User: How can a binder grip a site where a few greasy side chains lie among many charged ones? The target is bacterial ribosomal RNA small subunit methyltransferase D, and the binder is a nanobody, with each chain numbered sequentially.

Target: MGEIRITGGEFRGRIIRFPDEISLRPLTSFIRKAVFDSIDVEGAEILDLFAGSGSFGIEALSRGAKRVVFVEKSKKLSDAILKNLHALGIKSCKVVNQDVMSFLKSRSGREKYDIVFCDPPFSMNFDKDFFPLVKNFTRKYFILRRQKGKEIGDEKMLSEFFPYYKKRIYSDSVIFFAFERE

Starting nanobody: EVQLVESGGGLVQAGDSLRLSCTASGRTSSIKDMAWFRQAPGKEREFVSVIILSVSITDYADSVRGRFSISADSAKNTVYLQMNSLKPEDTAVYYCAVSFDSLLGEEYNQGELDHWGQGTQVTVSS

Predicted starting complex, target first:
């Protein structure tokens, strides 16, 4: 069983628990805090793609996000997200137990979110349709984590659809903060 | 496709109990939540109760909390609503509904449900 501590907001200090999976690499508490210090989630509608433990979306709700939709392919992880949300008394969220590409294709053009967070397994390669689809779901920010040293191809594709972005390196992770220009 | 068949409605007196059933058939593996809604004459359809099947998490409208109990038999693809201490204001058509996503809290609204049954009448006389 993996454990993660919520670092800020209403549920600061609370522990969420989830089954171990070999490809699951949640953001450390340090990196997660650094991300949330650089974005404003108050009142935001958020899409948590490849939700994993749900740590990003749950942290966002703790810090005042209006609503989170979690997309997670693993039934075990989806169930853990639901149990953690219920235990915290969280009242405004949806958990979608579905493959991310299937979700994006079936719902394209019908949903937009202030922030889209994407933290796939480091070994995963994106389908050619991924970035254009995700752009259609994004109002303000798209946040992507990849493995340091293996992110070059992803950055090229990202820049075609999100030309305005910042790149931050934390240990073995590269985090892209892409945003829509106003 | 998913089909939903409700049963168990009827005419009862105030204070009585009644048990509703809803059986799902067809593509049932897609169902995440099973819920009950009701509609009284001249009123909007309102949420009554829900169960998130995979984790057995339940919730209830405040008007029925403590009197109604939702349960499921996964082997039979059936959800039940046990209605105790019935009141005349519980008189309504009761609808079974399902969602293909798991919904928490304020997400239990009519627009988020994917399929609906035909409904079963519950009448509570004083």
């Amino acid at each position: 069983m993996g454990e993660i501590r919520i670092t800020g907001g209403e549920f600061r200090g609370r522990i969420i628990r989830f089954p171990d999976e070999i490809s699951l690499r949640p953001l450390t508490s340090f990196i997660r805090k650094a991300v949330f210090d650089s974005i404003d989630v108050e009142g935001a509608e958020i899409l948590d793609l490849f939700a994993g433990s749900g740590s990003f979306g749950i942290e966002a709700l703790s810090r005042g996000a209006k609503r989170v939709v979690f997309v997670e392919k693993s039934k075990k992880l989806s169930d853990a997200i639901l149990k953690n949300l219920h235990a915290l008394g969280i009242k405004s969220c949806k958990v979608v137990n579905q493959d991310v590409m299937s979700f994006l294709k079936s719902r394209s053009g019908r949903e937009k979110y202030d922030i889209v967070f994407c933290d796939p397994p480091f070994s995963m390669n994106f389908d050619k349709d991924f970035f254009p689809l995700v752009k259609n779901f994004t109002r303000k920010y798209f946040i992507l984590r990849r493995q340091k040293g293996k992110e070059i191809g992803d950055e090229k594709m990202l820049s075609e659809f999100f030309p305005y972005y910042k790149k931050r390196i934390y240990s073995d992770s590269v985090i892209f903060f892409a945003f829509e220009r106003e | 496709e998913v089909q939903l068949v409700e049963s168990g409605g009827g005419l009862v007196q105030a204070g009585d109990s009644l048990r509703l059933s809803c059986t799902a058939s067809g593509r049932t593996s897609s169902i995440k939540d099973m819920a009950w809604f009701r509609q009284a004459p001249g009123k909007e359809r309102e949420f009554v109760s829900v169960i998130i099947l995979s984790v057995s998490i339940t919730d209830y409208a405040d008007s029925v909390r403590g009197r109604f109990s939702i349960s499921a038999d996964s082997a039979k693809n059936t959800v039940y609503l046990q209605m105790n201490s019935l009141k005349p204001e519980d008189t309504a058509v009761y609808y079974c509904a399902v969602s293909f996503d798991s919904l928490l809290g304020e997400e239990y609204n009519q627009g988020e449900l994917d399929h609906w049954g035909q409904g079963t009448q519950v009448t509570v006389s004083s």

Model: The nanobody lays CDR2 against a target helix and runs CDR3 along the neighbouring strand, amid several basic residues. All structures and binding outcomes here are predictions from modelled interfaces, not measurements.

User: True or false: V55F would boost predicted affinity.

Model: False; predicted affinity goes down. Val55 in CDR2 rests against the target helix at Asp79, Leu82 and Lys83. Phenylalanine reaches only those same residues, so its bulk probably fits less comfortably. Valine stays.

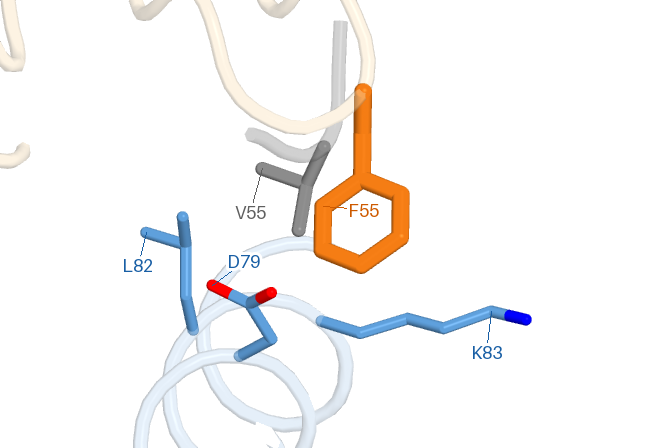
V55F beside target Asp79, Leu82 and Lys83, with the old side chain gray, the new one orange and target residues blue. Here and below, any dashes link polar atoms that lie close in one sampled model; the description keeps to bonds found in a majority of the models.

User: Is the E112Q variant going to bind worse?

Model: No, about equally in the prediction. In CDR3, Glu112's salt bridge to target Lys94 becomes a hydrogen bond, so a neutral polar partner seems sufficient. The change is not kept.

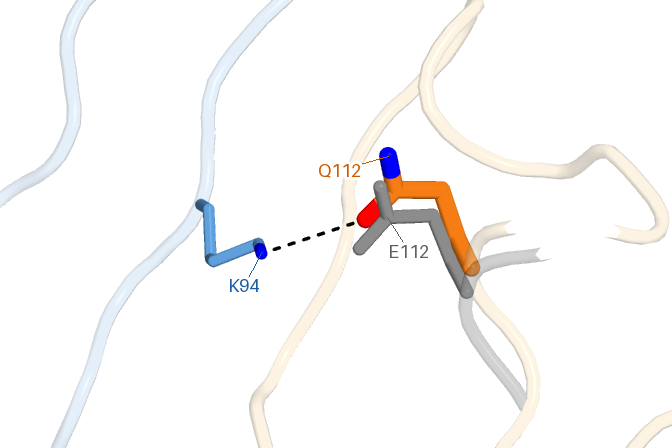
E112Q beside target Lys94.

User: Tell me whether D101H improves affinity.

Model: No, predicted affinity drops sharply. Asp101 in CDR3 lies against target Lys94 and Val96 and pairs with target Arg107. Histidine yields no reliable placement, plausibly because that charge pairing helps anchor the loop.

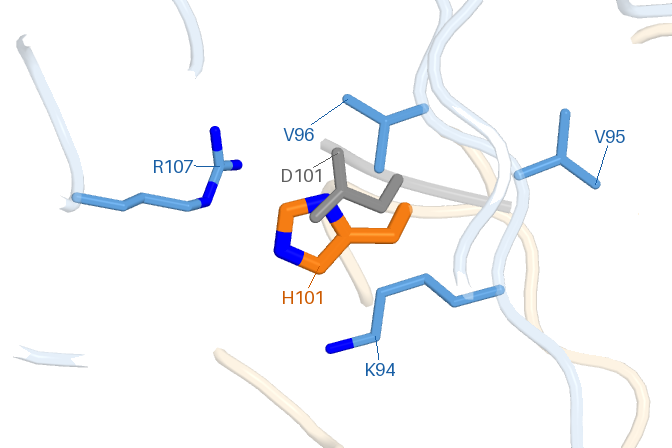
D101H near target Lys94, Val96 and Arg107.

User: Characterise the effect of L104Y/E107R.

Model: Unfavourable: modelled binding suffers greatly. In CDR3, Leu104 nestles among target Leu82, Leu85 and Cys93. Tyrosine leaves Leu82 for Ile90 and a hydrogen bond to His86. Meanwhile, arginine at binder position 107 forfeits glutamate's salt bridge to target Arg67. Either change could be responsible.

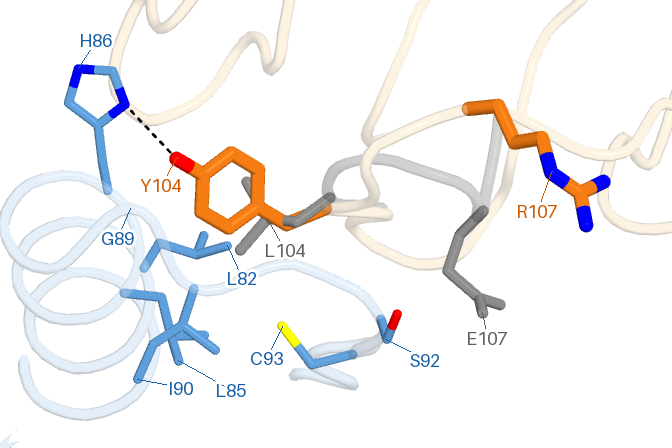
L104Y/E107R, with target Leu82, Leu85, His86 and Cys93.

User: Does S54Y compromise recognition of the target?

Model: Yes, predicted recognition is badly compromised. Ser54 in CDR2 hydrogen-bonds to target Asp79, whereas the tyrosine variant cannot be placed with confidence. The ring may be too large so near the helix.

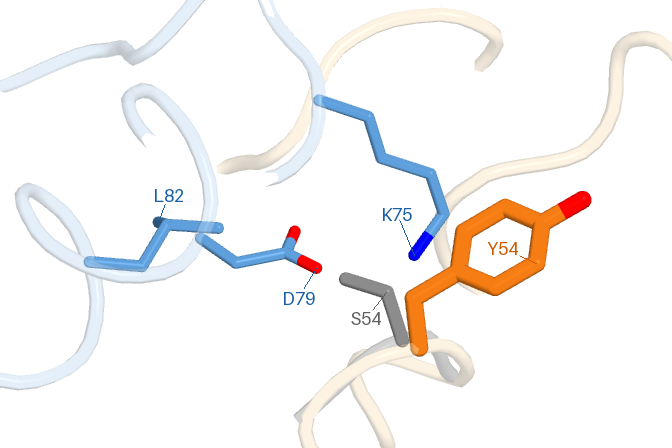
S54Y near target Lys75, Asp79 and Leu82.

User: True or false: L113Y would raise affinity.

Model: True, predicted affinity goes up, and this becomes the current lead. Neither residue at this CDR3 position holds a target contact, so the effect is probably indirect. Elsewhere, binder Asp59 gains a salt bridge to target Lys91, and Leu104 a backbone hydrogen bond to target Ser92. Binder Glu107 lets go of Arg67 and Cys93.

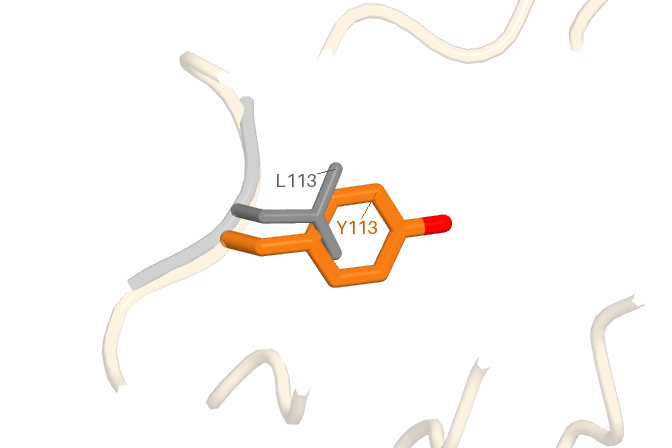
L113Y, with no target residue close enough to draw.

User: Will L104G/G105S bind worse?

Model: Yes, far worse than the current lead in the model, with no dependable pose. Binder Gly105 only grazes target Lys91, but Leu104 covers target Leu82 and Leu85. Removing that side chain and loosening the backbone is a likely cause, though the changes are not separated.

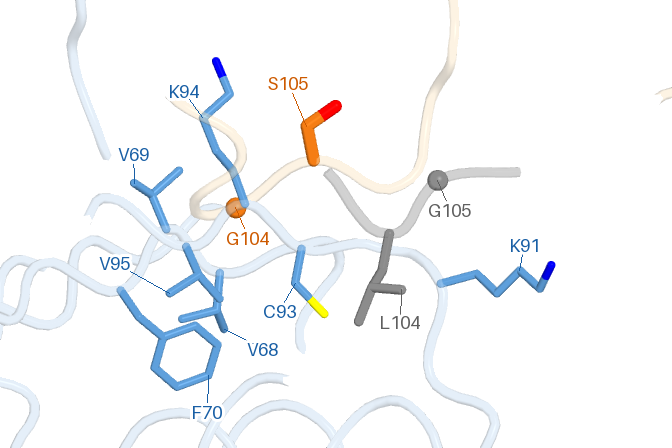
L104G/G105S laid onto the earlier design's pose, near target Lys91, Cys93, Lys94 and Val95.

User: Does D59F/L104I improve affinity?

Model: No, predicted affinity is steady, so neither is kept. Ile104 preserves leucine's packing and its backbone bonds to target Ser92 and Cys93. In CDR2, Phe59 gives up the Lys91 salt bridge and just brushes target His86. Both seem tolerated, unless their effects cancel.

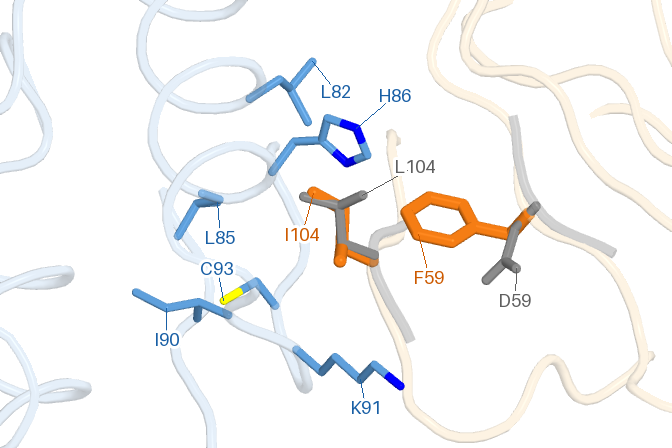
D59F/L104I, with target Leu82, Leu85, His86 and Lys91.

User: How would you characterise F100Y/N109D?

Model: Favourable: computed binding improves, and both join L113Y in the current lead. Neither CDR3 position touches the target steadily, before or after, so contacts do not explain the gain or show which change matters.

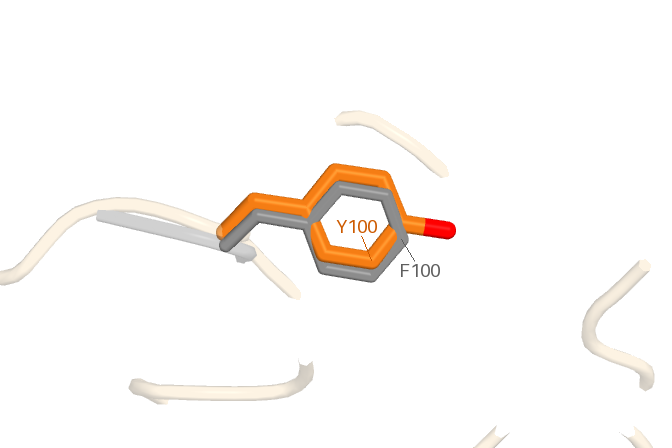
F100Y, with no target residue close enough to draw.

User: Does G105W compromise recognition?

Model: No, predicted recognition improves, and the current lead takes it on. Binder Gly105 merely skims target Lys91 and Ser92, while tryptophan spreads across Arg67, Ser92, Cys93 and Lys94. A broad ring suits the long stems of arginine and lysine, which probably outweighs Leu104's lost packing against Cys93.

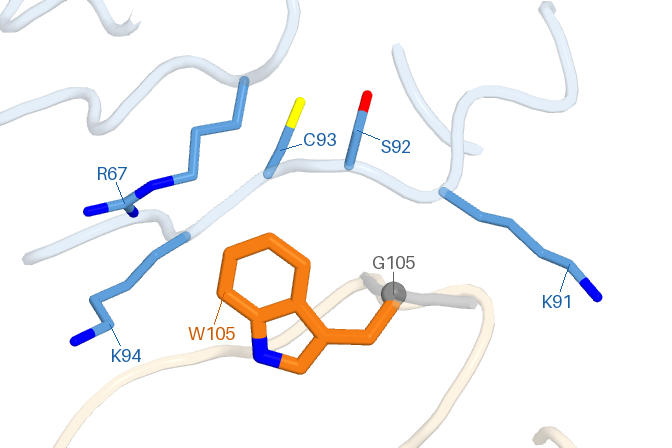
G105W beside target Arg67, Ser92, Cys93 and Lys94.

User: True or false: I57M/S102G would boost affinity.

Model: False; predicted affinity goes down. Met57 in CDR2 keeps isoleucine's contacts with target Leu82 and His86 and adds Lys83. Gly102 in CDR3 retains the backbone bond to target Val95 but loses serine's contact with Leu82. Both add flexibility, and either could carry the cost.

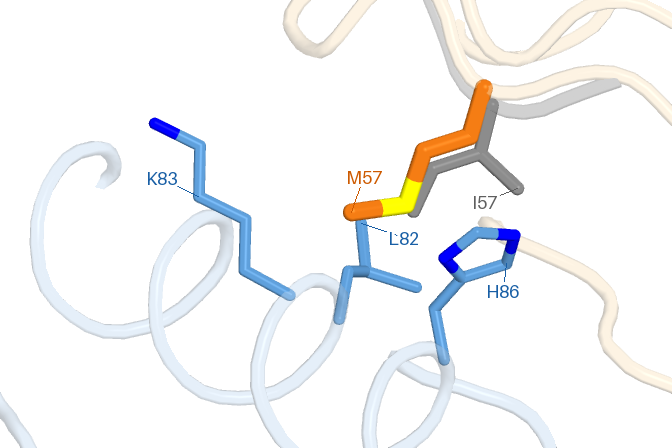
I57M beside target Leu82, Lys83 and His86.

User: Is D59S/D101K going to bind worse?

Model: Yes, far worse by prediction. Binder Ser59 loses the bridge to target Lys91. Lys101 still touches target Lys94 and Val96, but puts a positive charge where aspartate paired with Arg107. Given D101H, I suspect mainly position 101.

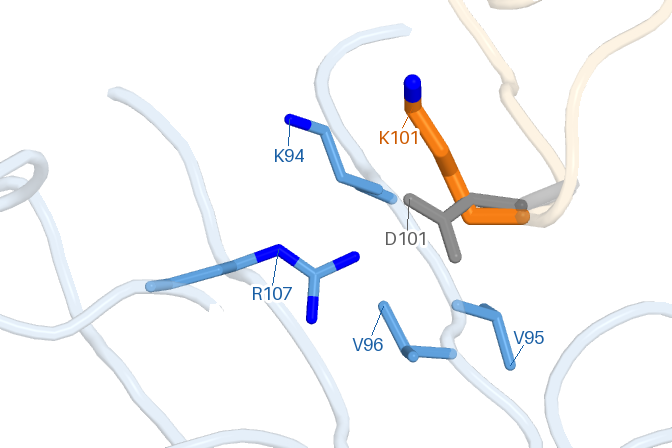
D101K near target Lys94, Val96 and Arg107.

User: Tell me whether S54G/S102D improves affinity.

Model: No, modelled affinity drops. Binder Gly54 cannot make serine's hydrogen bond to target Asp79. Asp102 keeps its contacts with target Leu82 and Val95 but sets a charge against a greasy surface, and binder Ile57 slips off Leu82. The blame cannot be divided.

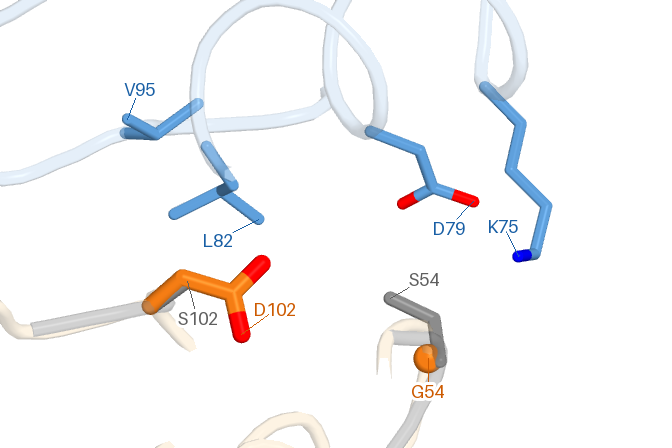
S54G/S102D near target Lys75, Asp79, Leu82 and Val95.

User: Characterise the effect of S102R.

Model: Unfavourable: predicted binding suffers greatly. Arginine adds a hydrogen bond to target Ser78 and a salt bridge to Asp79, and binder Asp101 gains a bridge to Lys94. Yet binder Val55 loses Leu82, and Asp101 loses Val96. The long side chain seems to disturb packing worth more than the new bonds.

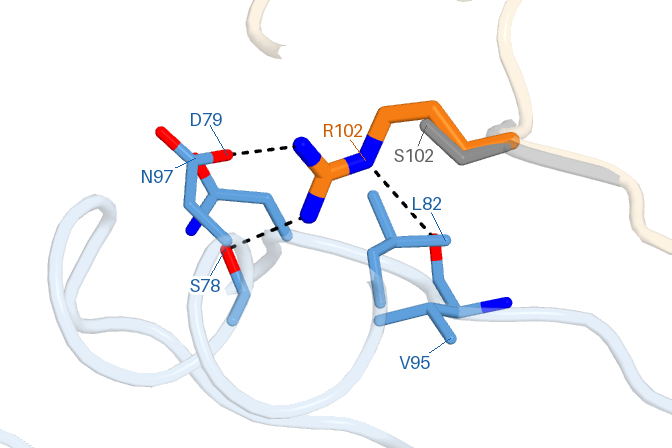
S102R near target Ser78, Asp79, Leu82 and Val95.

User: Does K32F compromise recognition?

Model: Yes, predicted recognition is compromised. Lys32 in CDR1 hardly reaches target Asn97, and phenylalanine packs against it. That added contact does not explain the loss, though a polar amide offers a greasy ring little.

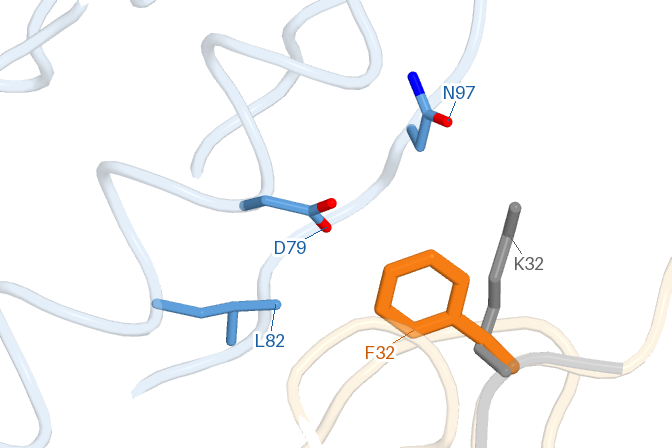
K32F near target Asp79, Leu82 and Asn97.

User: True or false: D59N would raise affinity.

Model: False; predicted affinity stays level. Binder Asn59 drops the salt bridge to target Lys91, which therefore seems to contribute little. The current lead keeps aspartate.

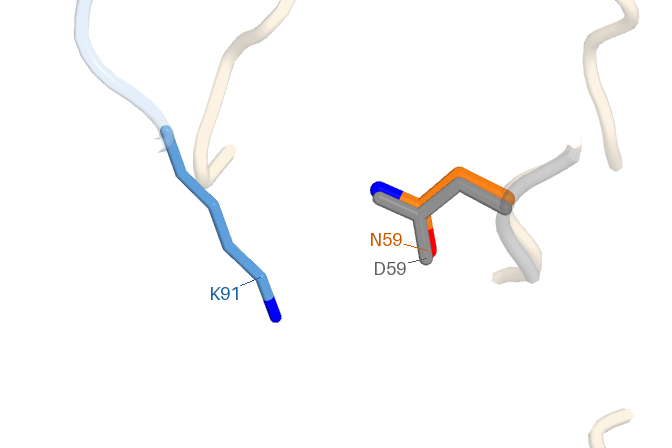
D59N near target Lys91.

User: Will S54Y/L103D bind worse?

Model: Yes, far worse in the model. Binder Tyr54 trades the hydrogen bond to target Asp79 for contact with Lys75. In CDR3, Asp103 keeps leucine's contact with target Lys94 and adds a salt bridge, as does Asp101. S54Y was damaging alone, so it may account for the loss.

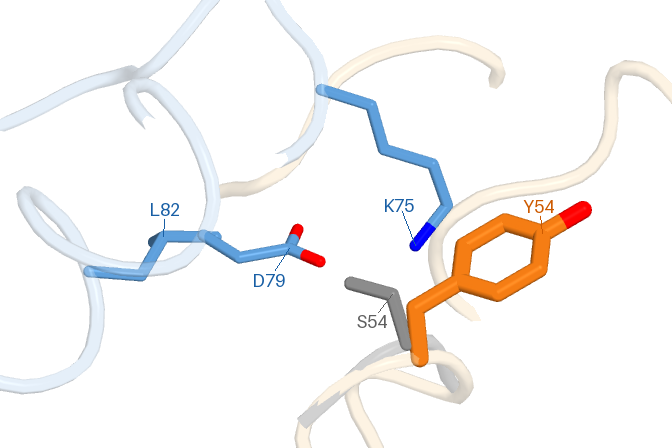
S54Y near target Lys75, Asp79 and Leu82.

User: Does V55N/L104I improve affinity?

Model: No, predicted affinity drops steeply. Binder Asn55 hydrogen-bonds to target Asp79 but abandons valine's packing on the helix. Ile104 keeps leucine's contacts and adds target Lys91. Since isoleucine seemed tolerated earlier, V55N is the likelier cause.

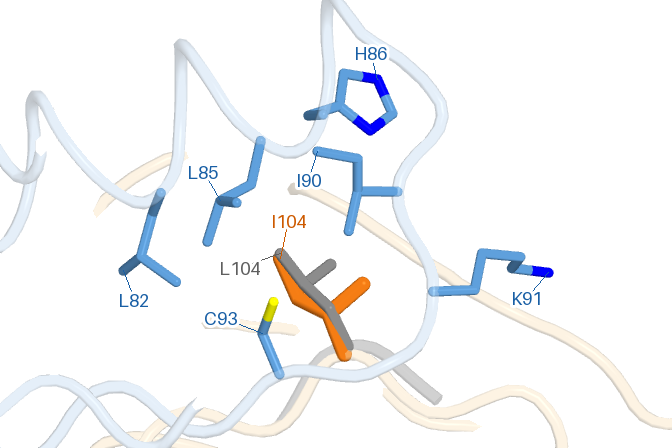
L104I near target Leu82, Leu85, Lys91 and Cys93.

User: Which design is best overall, and what does this target want?

Model: The best carries F100Y/G105W/N109D/L113Y. It has a confidently modelled interface and is predicted to bind far better than the start.

Final nanobody: EVQLVESGGGLVQAGDSLRLSCTASGRTSSIKDMAWFRQAPGKEREFVSVIILSVSITDYADSVRGRFSISADSAKNTVYLQMNSLKPEDTAVYYCAVSYDSLLWEEYDQGEYDHWGQGTQVTVSS

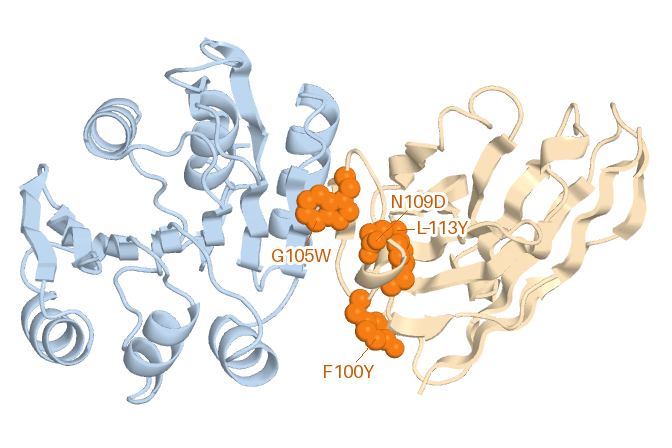
The final complex, with the target pale blue, the binder pale orange and changed side chains as orange spheres.

The predictions favour aliphatic side chains around target Leu82 and Leu85: a compact valine at binder position 55 and leucine or isoleucine at 104. They favour small serines at 54 and 102, aspartate at 101 facing target Arg107, and tryptophan at 105 over the strand. Backbone hydrogen bonds from binder residues 102, 104 and 106 line up CDR3 along that strand. The charges at binder positions 59 and 112 appear dispensable, while the CDR3 changes away from the contact surface seem to help indirectly.

The predictions argue against bulk at binder positions 54, 55 and 102, an aromatic ring at 32, losing the acid at 101, and trading close packing for extra polar bonds.